Client: The target is a phage tail assembly protein from Alcaligenes: MKDETIQKQTPVTTQPGQVELDTPIKRGADVITHVQLRKPKSGELRGLNLANLANLDVSSLIKLIPRISQPALVEQEVANLDPADLTALGVEVATFLAPKKLQQDFQ

The starting nanobody, numbered sequentially along its chain, is: QVQLQESGGGLVEAGGSLRLSCLGSGLGYFQLIMGWFRQAPGKEREFVASIWRNGRNINYADSVKGRFTISRDNAKNTVYLQMSSLKPEDTAVYYCAGQRILEEKVWGQGTQVTVSS

Structure prediction before any mutation:
């Protein structure tokens, strides 16, 4: 087995909030391969249900991700994501919504 | 309602290894944090290890760091605890726990691990 294969079997290397897309987004000649999410501010959650976001509700994610993504995605791009990529982004959102007490209860 | 079922406990000699599994089932099986706690006779339940659904946020109690490895398979809604270099002081009932945002922590029934000297 070559060293390249061994390196590709190592643990996840993306940073918190970052997702490497299985199916990149095409913007003309440009290709988006990674999406960075940031922790939303409370105002950016206006009109969204926190429980739905925590449970990876598709409609809620389509509305939120454009507000907090870098590069900034539009709703159409989020709606057209591979379902596995949408799920990965949803997990990062749910992680950002977790209160510190939740983390402390598991330490 | 989420239900957690542990397996893999048993009797093992000191220095040995065991792999615990915790299978989640029921509505809302997407647990943001899964983890293991243990309780020795006459002692309070203590934290062992946790892993977040993203697979990156992993924590260990100091007493098990370097000897135990937690992992999860989200497709199977299962979390694992690989225990190596086991010591008699690791003897306890091991409980799986899970947590979603805005919900109380869910506990499994426990599995006995006994490490003989």
């Amino acid at each position: 087995m070559k060293d390249e294969t061994i390196q590709k079997q190592t643990p996840v290397t993306t940073q918190p909030g970052q997702v490497e897309l299985d199916t990149p987004i095409k913007r003309g000649a440009d290709v988006i391969t990674h999406v960075q999410l940031r922790k939303p501010k409370s105002g950016e959650l206006r009109g969204l249900n926190l429980a739905n976001l925590a449970n990876l509700d598709v409609s809620s994610l389509i509305k939120l991700i454009p507000r907090i993504s870098q590069p900034a995605l539009v709703e159409q791009e989020v709606a057209n994501l591979d379902p596995a990529d949408l799920t990965a982004l949803g997990v990062e959102v749910a992680t950002f919504l977790a209160p510190k007490k939740l983390q402390q209860d598991f330490q | 309602q989420v239900q957690l079922q542990e397996s893999g406990g048993g009797l093992v000699e000191a220095g040995g290894s065991l792999r615990l599994s915790c299978l989640g089932s029921g509505l809302g099986y997407f647990q943001l944090i899964m983890g293991w706690f243990r309780q020795a006779p006459g002692k309070e339940r203590e934290f062992v290890a946790s892993i977040w659904r993203n697979g990156r946020n992993i924590n260990y109690a100091d007493s098990v760091k370097g000897r135990f490895t937690i992992s999860r398979d989200n497709a199977k809604n299962t979390v694992y605890l690989q225990m190596s270099s086991l010591k008699p002081e690791d003897t306890a009932v091991y409980y799986c726990a899970g947590q979603r945002i805005l919900e109380e922590k869910v506990w499994g029934q426990g599995t006995q691990v006994t490490v003989s000297s």

Consultant: Every structure and binding outcome we discuss is a computational prediction, not a measurement.

Client: The first trial is Gly98Pro, in the nanobody's CDR3. What happens?

Consultant: Predicted binding is sharply reduced. Gly98 only grazes the target's Phe106, and with proline the complex has no reliable pose. Both neighbours, the binder's Ala97 and Gln99, pack against Phe106, so proline's ring and restricted backbone may disturb the segment that holds it. The starting design remains the baseline.

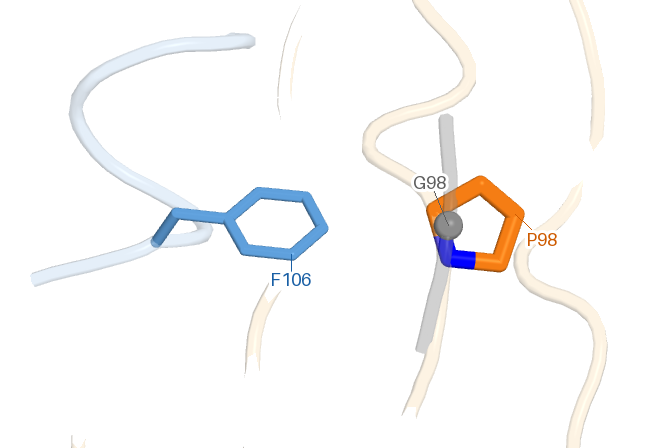
Gly98Pro near the target's Phe106, with the variant laid onto the earlier pose; in close-ups the old side chain is gray, the new one orange and target residues blue. Here and below, any dashes link polar atoms that lie close in one sampled model; the text counts only contacts that most of the models share.

Client: What about Gly35Thr, in CDR1?

Consultant: It is predicted to be deleterious. Gly35 also lies just within reach of the target's Phe106, and the threonine variant cannot be placed with confidence. A branched side chain may intrude on space that the aromatic ring needs.

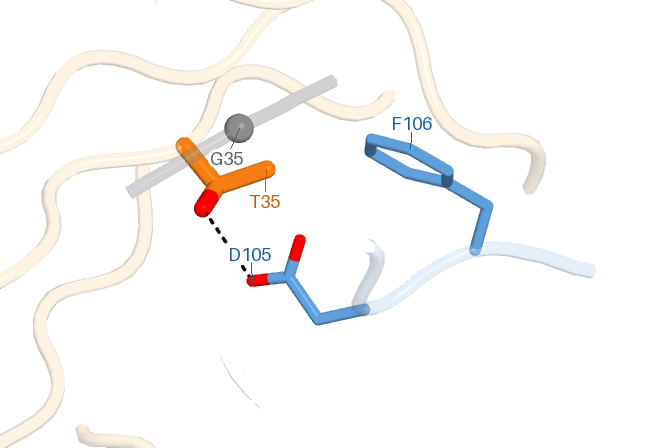
Gly35Thr with the target's Asp105 and Phe106.

Client: And Leu32Tyr, also in CDR1?

Consultant: Predicted binding is reduced. Leu32 rests against Ala94 on a target helix, whereas tyrosine gives no dependable pose. Tyrosine adds both a ring and a hydroxyl, and this trial alone cannot tell us which is responsible.

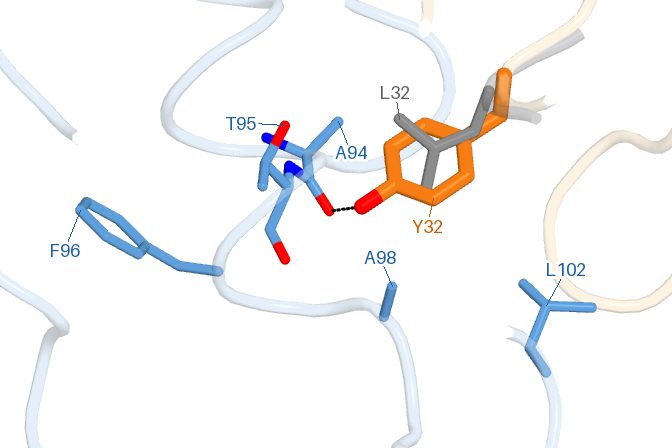
Leu32Tyr with the target's Ala94, Thr95, Phe96, Ala98 and Leu102.

Client: How does Leu32Phe compare with the baseline?

Consultant: Predicted binding is improved, and this becomes the baseline. Where leucine packed only on the target's Ala94, phenylalanine also covers Thr95, Ala98 and Leu102. A broad, nonpolar ring seems well matched to this largely hydrophobic patch, which points to the hydroxyl as tyrosine's problem.

Elsewhere, the binder's Ser50 and Asn59 gain hydrogen bonds to the target's Gln103, although Trp52 stops packing against that residue. The binder's Lys105 also gains a hydrogen bond to the backbone of Phe106.

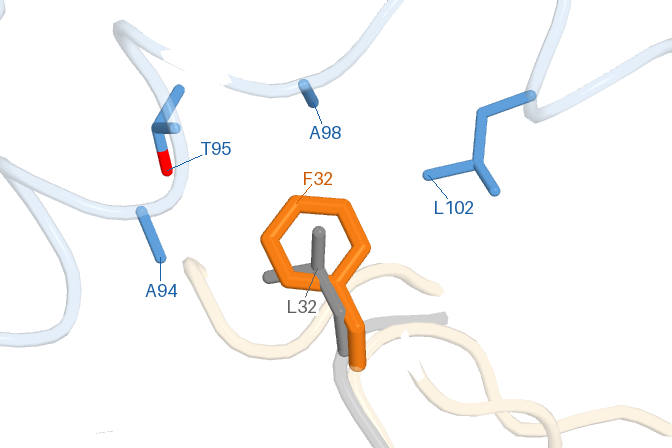
Leu32Phe with the target's Ala94, Thr95, Ala98 and Leu102.

Client: What does Arg56Lys do in CDR2?

Consultant: The substitution is predicted to be deleterious. Arg56 forms a salt bridge with the target's Glu92. Lysine keeps it, packs against the target's Val12, Thr14 and Gln15, and hydrogen-bonds to Thr14 and the backbones of Gln15 and Gln18. The binder's Asn54 also gains a hydrogen bond to Glu92.

However, the binder's Ser50, Trp52 and Asn59 all lose their hydrogen bonds to Gln103, even as Trp52 resumes packing on it. I infer that those bonds are worth more than the new contacts near the target's N-terminus. Arginine stays.

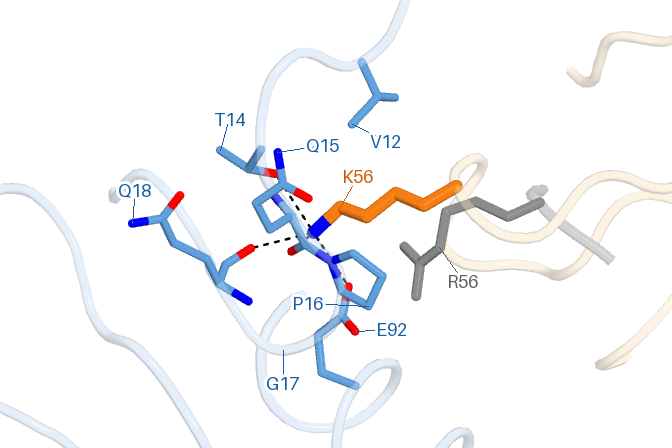
Arg56Lys with the target's Val12, Thr14, Gln15, Gln18 and Glu92.

Client: What is the prediction for Gly35Ser?

Consultant: A large reduction in binding. As with threonine, glycine's light touch on the target's Phe106 gives way to an uncertain pose. Since even serine is unfavorable, this position may have no room for a side chain, though without a trustworthy structure I cannot point to a clash.

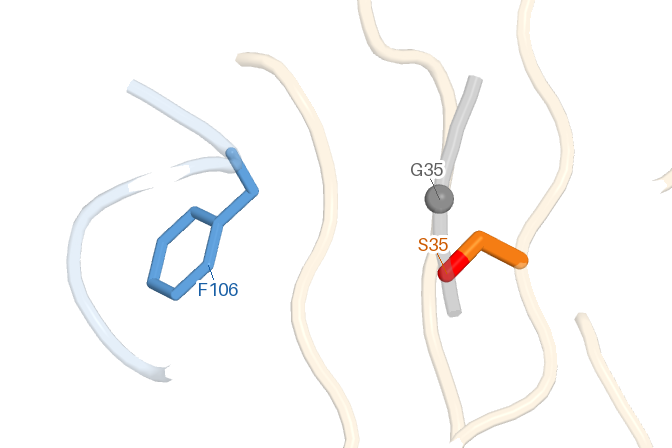
Gly35Ser with the target's Phe106.

Client: How does Trp52Leu fare, in CDR2?

Consultant: It is predicted to be strongly deleterious. Trp52 lies against the target's Ala98 and hydrogen-bonds to Gln103, while the leucine variant has no convincing placement. Leucine is still hydrophobic, but it lacks tryptophan's broad, flat surface and its hydrogen-bond donor, and either could matter.

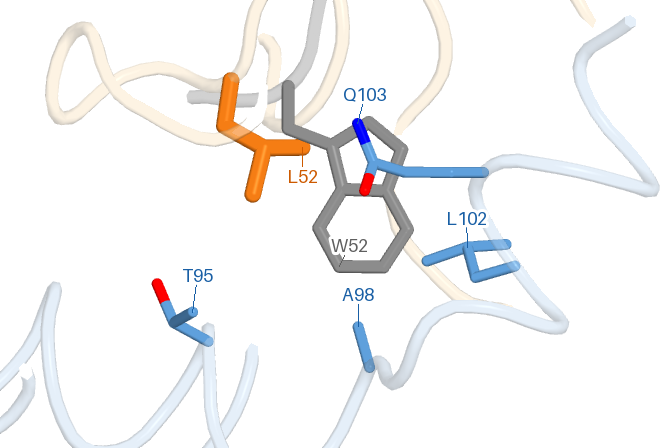
Trp52Leu with the target's Thr95, Ala98, Leu102 and Gln103.

Client: And Lys105Arg, in CDR3?

Consultant: That is predicted to be beneficial, so Arg105 joins Phe32 in the baseline. Both lysine and arginine pack on the target's Phe106 and hydrogen-bond to the backbones of Asp105 and Phe106. Meanwhile, the binder's Asn54 gains a hydrogen bond to Thr95.

Arginine's flat guanidinium group may suit an aromatic ring and exposed carbonyls at the end of a helix better than lysine's amine does. The partners at this position are the same, though, so they do not establish the reason.

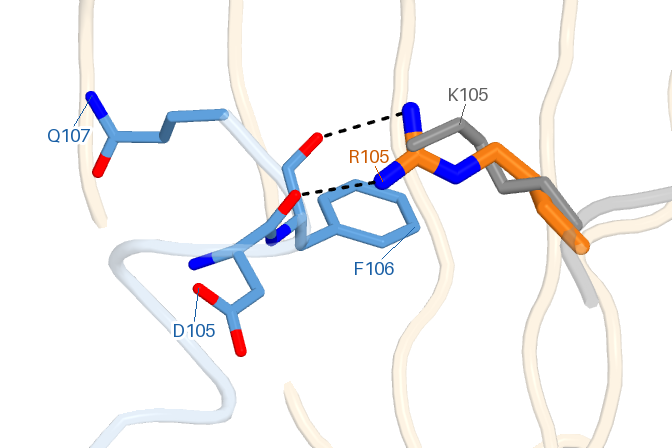
Lys105Arg with the target's Asp105, Phe106 and Gln107.

Client: What happens with Phe32Tyr on this baseline?

Consultant: Predicted binding is greatly reduced. Tyrosine keeps the contact with the target's Ala94 but gives up Thr95, Ala98 and Leu102. Instead it packs on the target's Ala54 and hydrogen-bonds to its backbone. The binder's Trp52 also loses its packing on Leu102, and Arg100 its packing on Asn55.

The hydroxyl appears to draw the ring toward a polar partner and off the hydrophobic patch. That would fit tyrosine's earlier result too.

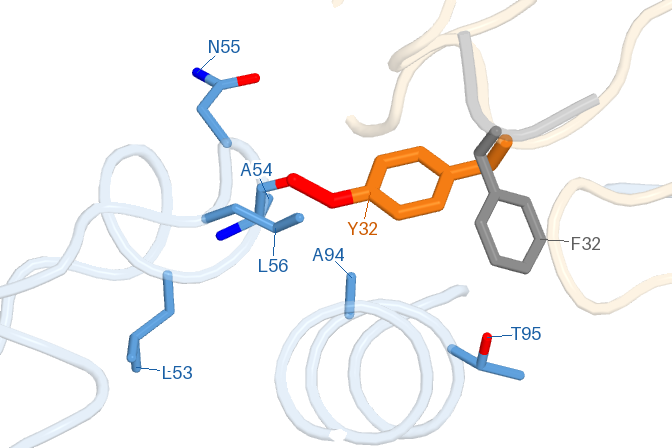
Phe32Tyr with the target's Ala54, Asn55, Ala94 and Thr95, the old binder laid onto the new pose.

Client: What about Trp52Asp?

Consultant: Here too, predicted binding is greatly reduced. In this baseline tryptophan covers the target's Thr95, Ala98 and Leu102 and hydrogen-bonds to Gln103, whereas aspartate merely brushes Gln103. The binder's Ile33 and Asn57 now pack on Gln103, but Asn59 loses its hold there and Arg100 loses its hydrogen bond to the target's Asn55. A short, charged side chain is probably a poor cover for this mostly nonpolar surface.

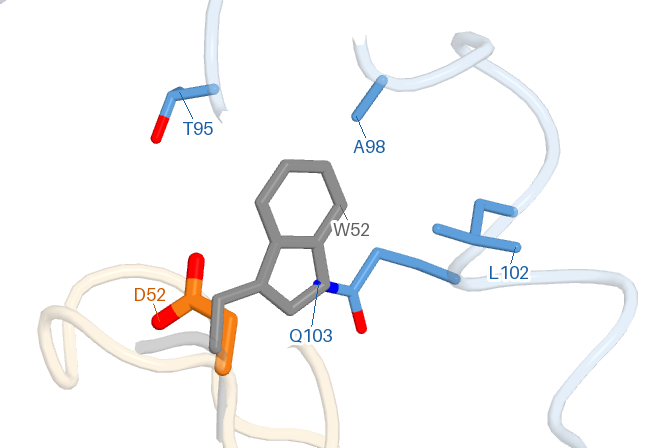
Trp52Asp with the target's Thr95, Ala98, Leu102 and Gln103.

Client: How does Arg100Ser, in CDR3, turn out?

Consultant: Predicted binding is essentially unchanged, and the baseline keeps arginine. Arg100 packs against and hydrogen-bonds to the target's Asn55, while serine makes only a faint contact with Leu102. The binder's Trp52 also loses its packing on Leu102, and Asn54 its hydrogen bond to Thr95. These losses cost little here, which suggests that the Asn55 contact is dispensable.

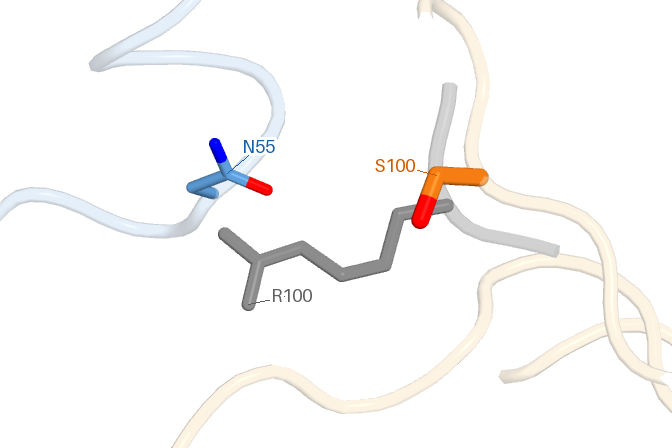
Arg100Ser with the target's Asn55.

Client: And Trp52Ser?

Consultant: The prediction is strongly deleterious. Tryptophan's contacts with the target's Thr95, Ala98, Leu102 and Gln103 give way to a complex with no reliable pose. Serine can donate a hydrogen bond, but it has little reach or surface. Taken with leucine and aspartate, this suggests that the position needs the large indole ring, which packs and hydrogen-bonds at once.

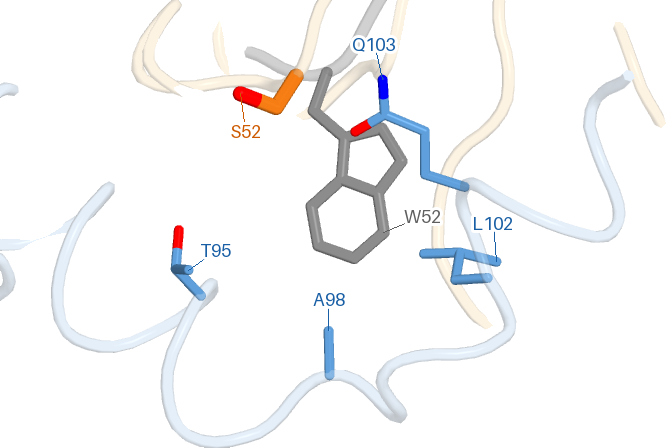
Trp52Ser with the target's Thr95, Ala98, Leu102 and Gln103.

Client: What does Asn54Asp do in CDR2?

Consultant: It reduces predicted binding. The binder's Asn54 hydrogen-bonds to the target's Thr95, but aspartate only skims Val91 and Thr95, and Trp52 stops packing on Leu102. Those Thr95 and Leu102 contacts also disappeared with Arg100Ser at little cost, so their loss may not be the whole explanation. The new negative charge may be unwelcome near the target's Glu92.

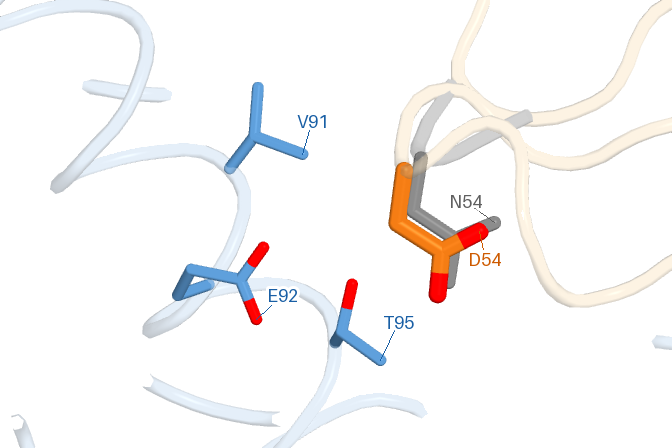
Asn54Asp with the target's Val91, Glu92 and Thr95.

Client: What about reversing a charge in CDR3, with Glu103Arg?

Consultant: That is predicted to be neutral, so it is not carried forward. The binder's Glu103 hardly reaches the target's Asn55, and arginine only grazes Ala51 and Asn55. Trp52 again loses its packing on Leu102. This position seems too peripheral for its charge to matter much.

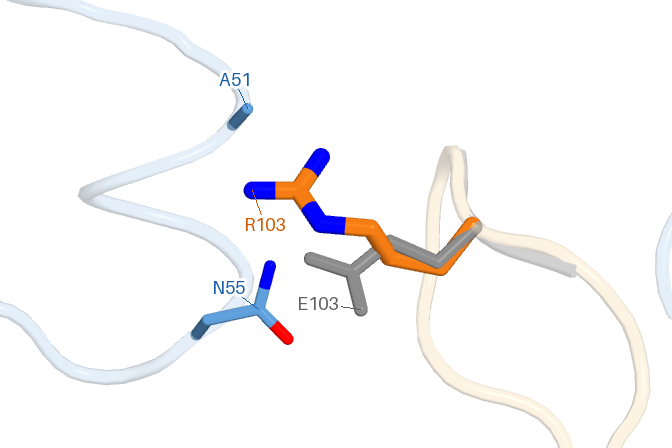
Glu103Arg with the target's Ala51 and Asn55.

Client: How does Arg56Pro fare?

Consultant: Predicted binding is sharply reduced. The salt bridge to the target's Glu92 disappears, proline makes no lasting contact, and the nanobody shifts on the target. Although the binder's Ile33 gains packing on Gln103, Phe32 leaves Leu102, and Asn54 and Asn59 lose their hydrogen bonds to Thr95 and Gln103.

Proline may both remove an anchor and distort CDR2. Lysine kept the salt bridge and was still unfavorable, so charge alone does not seem to account for arginine's advantage.

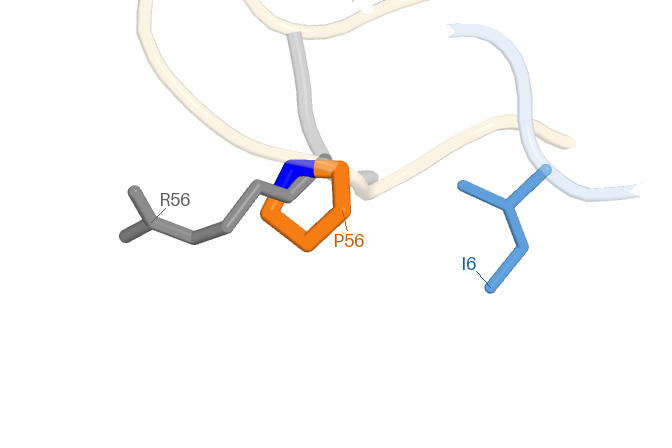
Arg56Pro with the target's Ile6, the old binder laid onto the new pose.

Client: What happens with Phe32Leu, which restores the original residue?

Consultant: It is predicted to be deleterious. Phenylalanine packs against the target's Ala94, Thr95, Ala98 and Leu102, while leucine touches them only lightly. The preference for phenylalanine therefore holds with the binder's Arg105 present, presumably because leucine is too small to cover the patch.

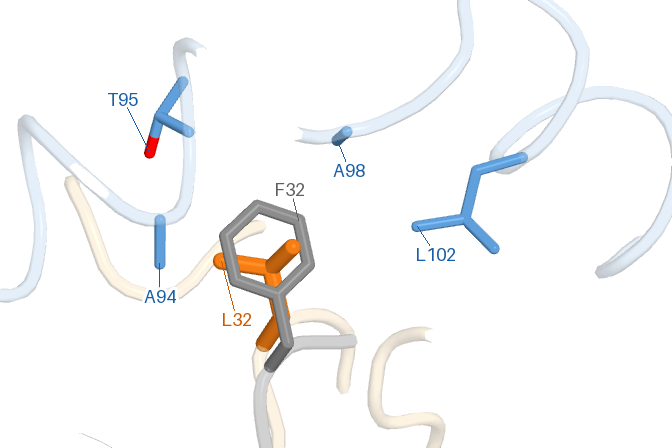
Phe32Leu with the target's Ala94, Thr95, Ala98 and Leu102.

Client: And Arg53Met, in CDR2?

Consultant: Predicted binding is improved, and the substitution enters the baseline. Arg53 packs against the target's Val91; methionine keeps that contact and also reaches the target's Leu56. Both partners are hydrophobic, so a flexible, uncharged side chain probably fits here better than one ending in a charge.

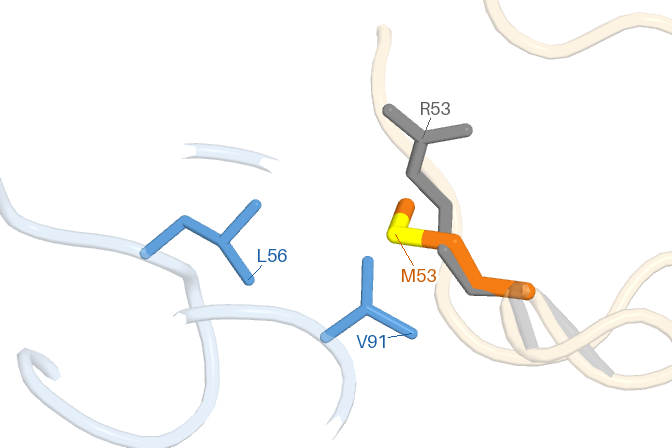
Arg53Met with the target's Leu56 and Val91, the old binder laid onto the new pose.

Client: Which design is best overall?

Consultant: The one carrying Leu32Phe+Arg53Met+Lys105Arg. Its predicted binding is greatly improved over the starting design, and its interface is modelled with confidence.

Its sequence is: QVQLQESGGGLVEAGGSLRLSCLGSGLGYFQFIMGWFRQAPGKEREFVASIWMNGRNINYADSVKGRFTISRDNAKNTVYLQMSSLKPEDTAVYYCAGQRILEERVWGQGTQVTVSS

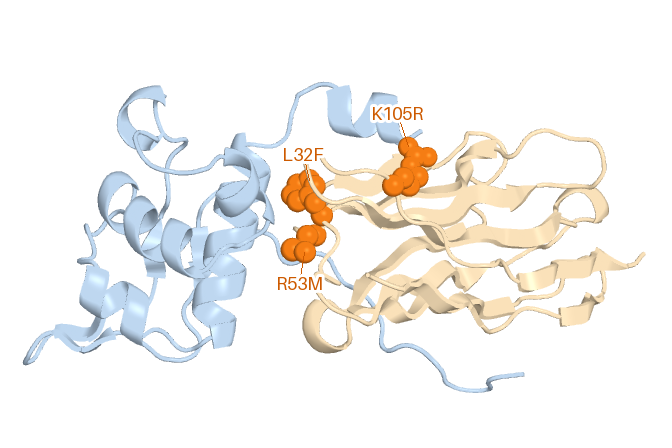
The whole final complex, with the target pale blue, the binder pale orange and the side chains that differ from the start as orange spheres.

Client: What does this target want from a binder?

Consultant: The predictions favor close nonpolar packing, supported by well-placed polar contacts. The target's Ala94, Thr95, Ala98 and Leu102 are best covered by the binder's Phe32 and Trp52, with Trp52 also hydrogen-bonding to Gln103. The target's Leu56 and Val91 favor a hydrophobic partner, here Met53.

The target's Phe106 is surrounded by the binder's Ile33, Phe37, Phe47, Ser50, Ala97, Gln99 and Arg105. Of these, only position 105 is varied, and arginine is favored over lysine. The nearby binder positions 35 and 98 are best left as glycine.

Among polar contacts, the predictions favor keeping the binder's Arg56 opposite Glu92, a neutral Asn54 beside Thr95, and CDR2's hydrogen bonds to Gln103. Binder positions 100 and 103 look more tolerant.

They argue against tyrosine or leucine at binder position 32, smaller side chains at 52, a negative charge at 54, lysine at 56, proline at 56 or 98, and even small side chains at 35.